The target is a metal-sulfur cluster biosynthetic enzyme from Prolixibacteraceae.

Target sequence: MYNPEMSAMWAYNGTRRITKPEKDQIKMRDINKIKEQISKVMHPAIDCSLVDLGMVQDIELYTDEVLILTFVFPFPNIPIADKLISSVENVVKSQGLEMQYIVRVMKAEEKKNFLKMEKAAWKGGTASCSC

Starting nanobody, numbered sequentially along the chain: DVQLVESGGGSVQAGGSLRLSCAASGKTFRIFAMGWFRQAPGKEREGVAAGLRYNGRTYYADSVKGRFTVSLDNAENTVYLQMNSLKPEDTALYYCAAWKGIDESNPFSEDADYWGQGTQVTVSS

The predicted pose of the binder on its target:
Amino acid sequence: MYNPEMSAMWAYNGTRRITKPEKDQIKMRDINKIKEQISKVMHPAIDCSLVDLGMVQDIELYTDEVLILTFVFPFPNIPIADKLISSVENVVKSQGLEMQYIVRVMKAEEKKNFLKMEKAAWKGGTASCSC
Amino acid sequence: DVQLVESGGGSVQAGGSLRLSCAASGKTFRIFAMGWFRQAPGKEREGVAAGLRYNGRTYYADSVKGRFTVSLDNAENTVYLQMNSLKPEDTALYYCAAWKGIDESNPFSEDADYWGQGTQVTVSS
């Protein structure tokens, strides 16, 4: 007999049982090296990295094969979203990982910082990123 | 790659319940979220419900909130849709869907990365 309440509880707890699988050969990942590679991914129109713009955040290893991160965009449905996602994904795949992600819109303070950097480092302008 | 297979569709009287299942196979580590869309004859496909594997967070269309419950069994790579208090307007072809990533503000705004073949749900008066 299936109980929806038990299923919800089980799903909540069902992923928690597993500890780091030492015998199954956790890939020896240095998350800081992975973050460093992602931090080199540049915006196509702004002379600044996606990480420094606040457009990529919360990078973590979710499993030994999966990296999860958050794309943070200044407004919903930005026209270049797919291009930005693909550029980061290419780097993640080059590290032997599969990328999973969340997309959200910038909070007001994040957007203020983004617009300041955009103004300073727009590739049609004379200044580079001061990140 | 990823394959999605739905089951559990059928016919039921208004006010009744059905439970849909969808099992993922193949490279299931690519799946961040699983969920359901539906399409009634002559209408556009619409999102119904979705759940994140990562943290169990769920999303629902307003038309089904309180009546439908989505749940995930990560160990079995399976998503369920419990449909209670069914109405004739819930009659549709229900598709399992899976995403590599999801937009928090509107998880149904982007096409899913993987799709099932669909299972028919018919609710009669």

All structures and binding effects described here are computational predictions, not experimental measurements.

The first step pairs F32N in the binder's CDR1 with Y54A in CDR2. F32 rests against target I68, Q100, Y101 and I102, and Y54 against target Y62 and I68. Modelling the pair suggests far poorer binding, so the starting design remains the template, the design on which further mutations are made. The variant cannot be placed reliably on the target. Removing two aromatic rings probably costs too much packing, although their shares cannot be separated.

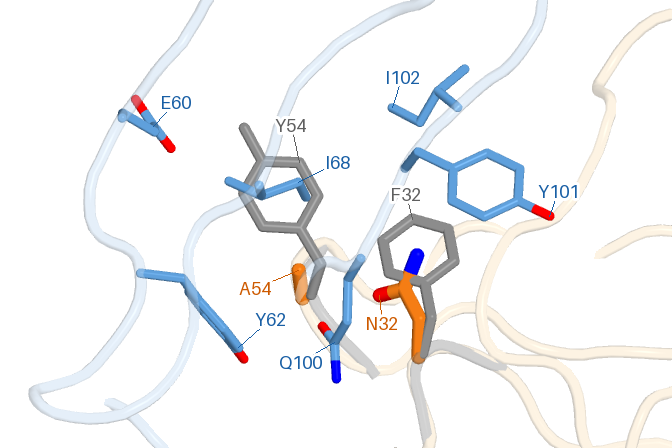
F32N and Y54A on the earlier pose near target Y62, I68 and Q100, with old side chains gray, new ones orange and target residues blue. Each close-up shows one of several predicted models, with close polar atoms joined by dashes; the text counts only contacts that most of the models share.

The next step makes G101N and E104L in CDR3. G101 only grazes target Y101, while E104 lies against target I102 and shares a backbone hydrogen bond with target V103. The variant is predicted to engage the target about as strongly as the template does, and is not kept. N101 hydrogen-bonds to target Y101 and L104 adds contact with target R104, but losses elsewhere, including the salt bridge from binder K100 to target E89, may offset these gains.

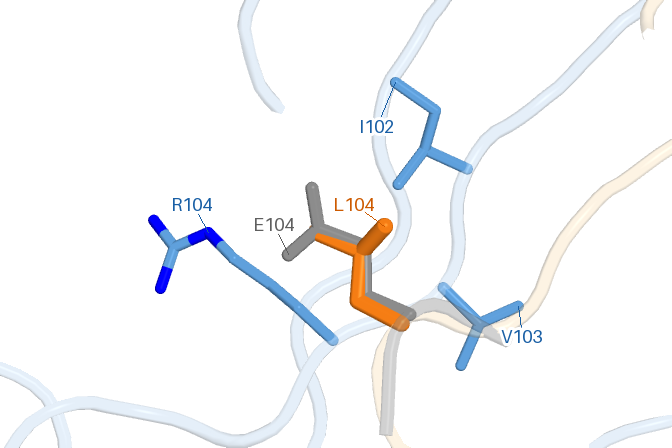
E104L beside target I102, V103 and R104.

R30Q replaces a CDR1 arginine that lies against target E98 and forms a salt bridge with it. Here the mutation sharply lowers predicted binding and is discarded. No dependable bound arrangement emerges. Glutamine is polar but neutral, which points to the lost charge as the cause.

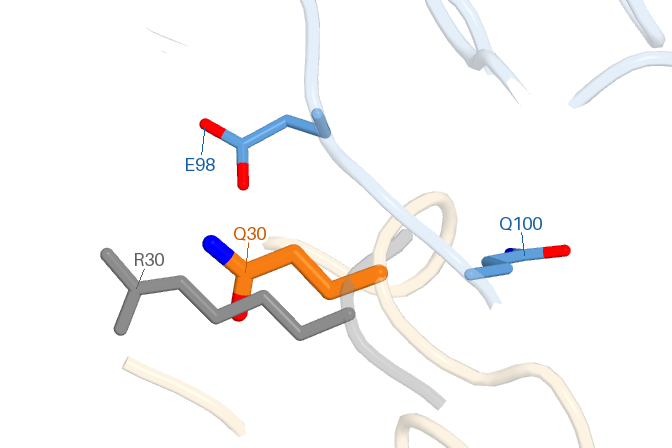
R30Q beside target E98 and Q100.

R30N exchanges the same arginine, the partner of target E98, for a shorter amide. It greatly weakens modelled binding, and the template stands. Again the binder finds no convincing placement, consistent with a need for a long, positive side chain here.

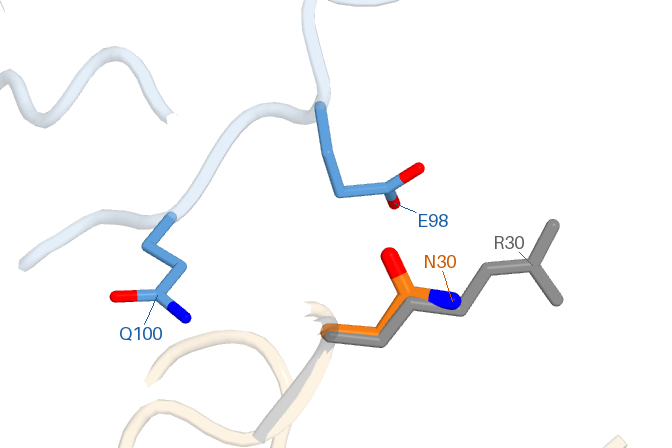
R30N on the earlier pose, near target E98 and Q100.

R30K and F32I together alter the contact with target E98 and the ring that meets target I68 and Q100 to I102. The complex is expected to bind about as tightly as the template, which is retained. The binder shifts, leaving K30 only brushing target E98 and Q100, while I32 keeps the phenylalanine's partners. Conserving positive charge and hydrophobicity, respectively, may be why the pair is tolerated.

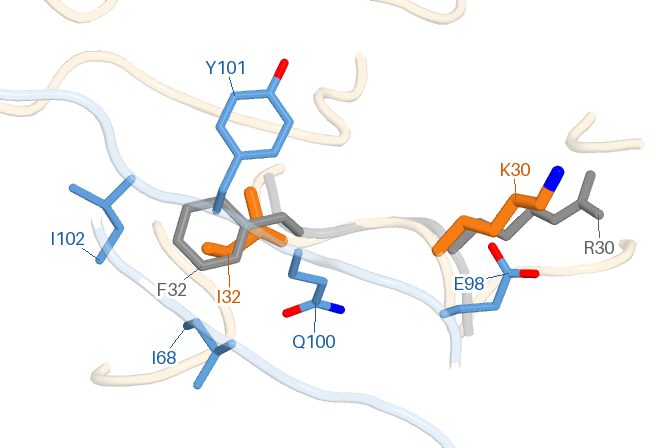
R30K and F32I with target I68, E98, Q100, Y101 and I102.

F32H and Y54F change the two rings that share target I68, the second of which also touches target Y62. Evaluating them suggests much poorer binding, and neither is adopted. Without a reliable pose, the cause is uncertain: histidine may be too polar for this patch, the tyrosine hydroxyl may matter, or both.

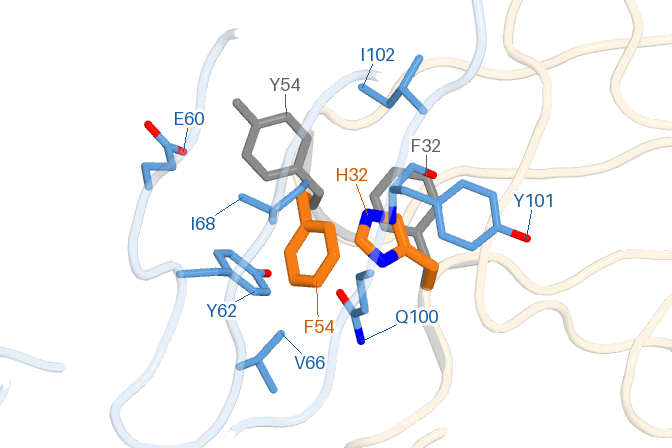
F32H and Y54F on the earlier pose, near target E60, Y62, I68 and Q100.

D103E lengthens an acidic CDR3 residue that sits against target V103. The variant is predicted to engage the target more strongly than the template does, and replaces it. E103 touches the same valine, so the contacts do not explain the gain.

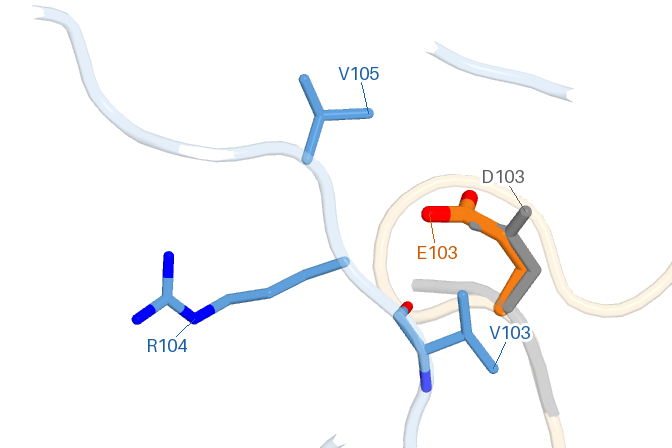
D103E beside target V103, R104 and V105.

The following step combines F32L and Y54R. In the current template, F32 touches target I68, Q100 and I102, while Y54 lies on target Y62 and I68 and hydrogen-bonds to target E60. Here the mutations raise computed binding, and both are carried forward. L32 touches only target Q100, whereas R54 preserves the tyrosine's packing and forms a salt bridge with target E60. Arginine plausibly suits a hydrophobic patch edged by an acid, though this step does not isolate its contribution.

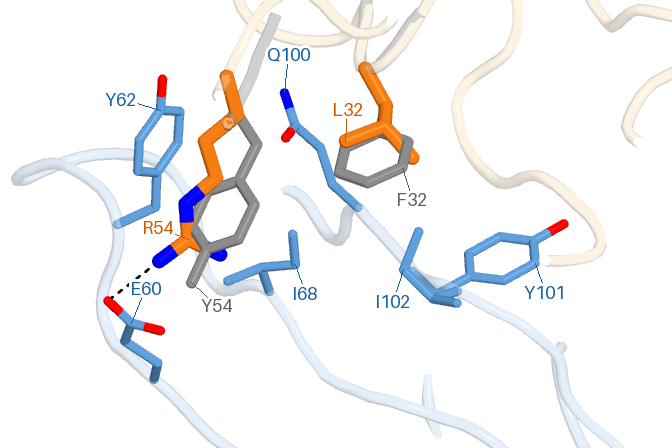
F32L and Y54R with target E60, Y62, I68 and Q100.

R30K is now paired with E110L in CDR3. R30 forms its salt bridge with target E98, and E110 has no lasting contact with the target. The pair strengthens predicted binding and enters the template. K30 keeps the salt bridge despite the nearby positive charge of target K93, L110 settles against target V103, and binder F29 gains contact with target E65. The new hydrophobic contact is a plausible source of the gain, but neither mutation is tested alone.

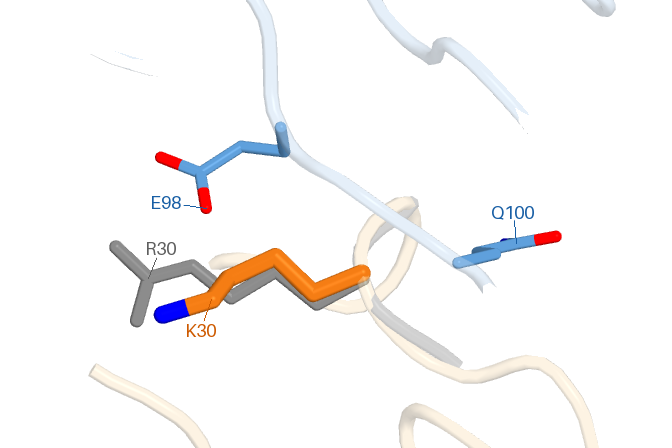
R30K beside target E98 and Q100.

S109E introduces a charge at a CDR3 position with no persistent target contact. The complex is expected to bind about as tightly as the template, so serine stays. E109 only skims target N77, probably too lightly to matter.

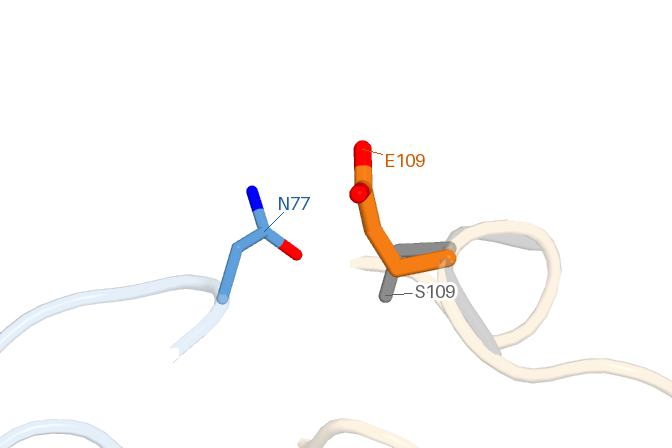
S109E beside target N77.

R54A truncates the binder arginine that pairs with target E60 and lies across target Y62 and I68. The calculation suggests poorer binding, and arginine is retained. A54 reaches only target Y62, and binder L110 loses contact with target V103. This single mutation supports a role for the long side chain, probably through both charge and packing.

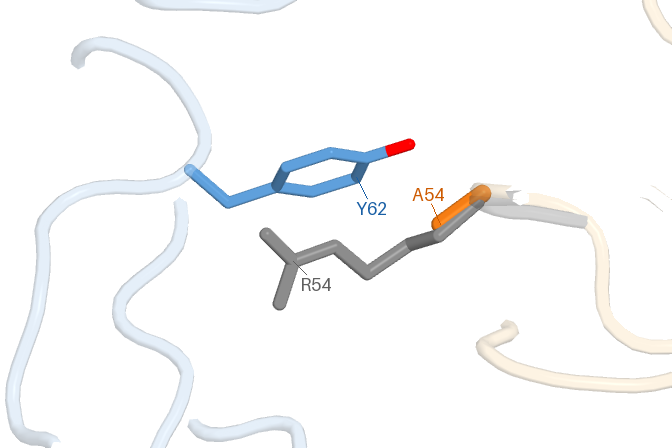
R54A beside target Y62, with the old binder laid onto the new pose.

K100G removes the side chain of a CDR3 lysine that forms a salt bridge with target E89 and a backbone hydrogen bond with target Y101. The variant is predicted to engage the target less strongly than the template does, and is set aside. The backbone bond survives, but the salt bridge disappears, as does the packing of binder I102 and L110. Besides removing the charge, glycine may loosen the loop.

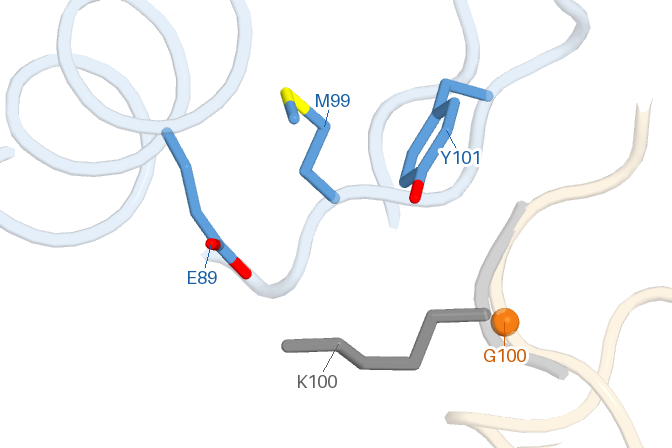
K100G with target E89, M99 and Y101.

L32N puts an amide in place of the binder leucine that rests on target Q100. Here the mutation lowers modelled binding, so leucine remains. N32 still touches target Q100 and adds a hydrogen bond to the backbone of target Y101. That bond may not repay the cost of taking a polar group out of water, in keeping with the earlier results for variants carrying asparagine or histidine here.

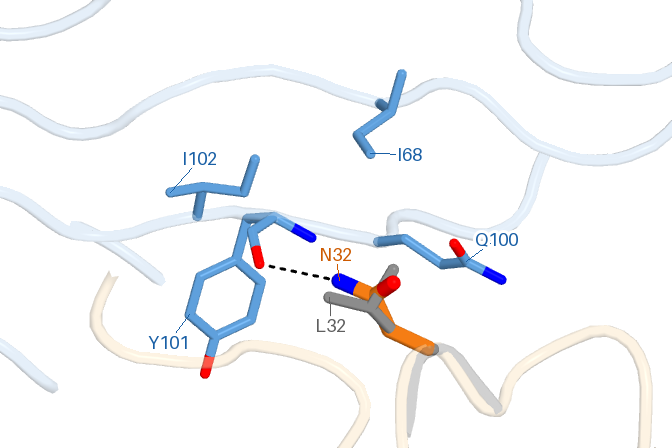
L32N among target I68, Q100, Y101 and I102.

Another step joins K100G to I102V. Binder K100 pairs with target E89, while binder I102 lies against the target's own I102 and makes backbone hydrogen bonds with target Y101 and V103. The combination greatly weakens predicted binding and is rejected. The backbone bonds persist at both positions, but the side-chain contacts are lost. Because the drop exceeds that of K100G alone, the shorter valine appears to do further harm in this setting. The contacts do not show why, since K100G already removes that packing.

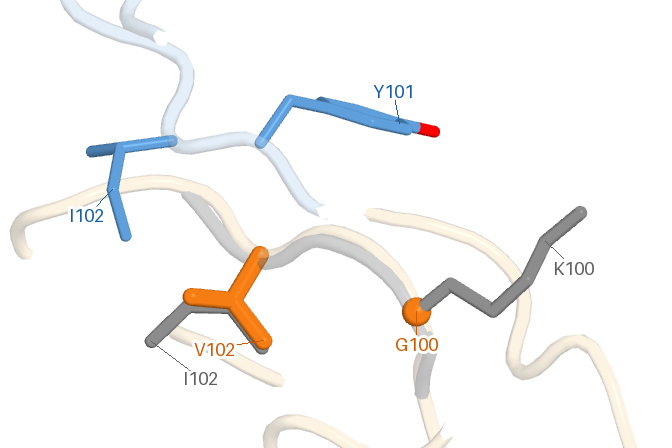
K100G and I102V near target Y101 and I102, with the old binder laid onto the new pose.

Y114Q changes a CDR3 tyrosine that makes no sustained contact with the target. The complex is expected to bind about as tightly as the template, which is left unchanged. Q114 also stays clear of the target, the likely reason it matters little. Elsewhere, binder K100 gains packing against target Y101 and binder L110 loses its contact with target V103.

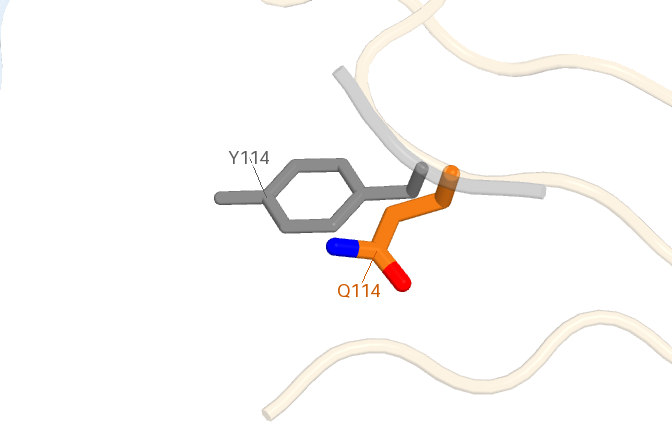
Y114Q, with no target residue close enough to be drawn.

The best design overall carries R30K, F32L, Y54R, D103E and E110L. It is predicted to bind far better than the starting nanobody, and its interface is modelled with confidence.

Final sequence: DVQLVESGGGSVQAGGSLRLSCAASGKTFKILAMGWFRQAPGKEREGVAAGLRRNGRTYYADSVKGRFTVSLDNAENTVYLQMNSLKPEDTALYYCAAWKGIEESNPFSLDADYWGQGTQVTVSS

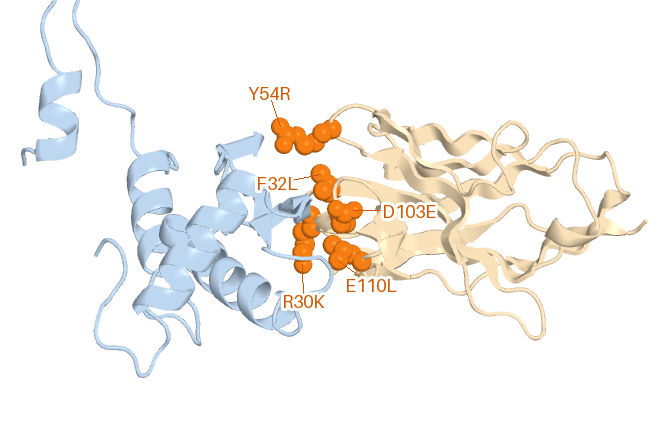
The final complex, with the target pale blue, the binder pale orange and the side chains that differ from the start as orange spheres.

The predictions favor a binder that pairs with the target segment from Q100 to V103. The backbones of binder K100, I102 and E104 hydrogen-bond to those of target Y101 and V103, while the backbones of binder F29 and I31 engage target Q100. Around this core, long, positive binder side chains meet the target's acids: lysine or arginine at position 30 for E98, arginine at 54 for E60, and lysine at 100 for E89. The arginine at 54 also covers target Y62 and I68.

Hydrophobic residues appear to suit binder positions 32 and 102, with leucine and isoleucine in the best design. Leucine at 110 may help by covering target V103, and glutamate is preferred to aspartate at binder position 103 for reasons that remain unclear. The mutations tried at 109 and 114 make little difference. The predictions argue against neutral amides at 30, polar residues at 32, truncation at 54 or 100, and valine at 102, at least alongside glycine at 100.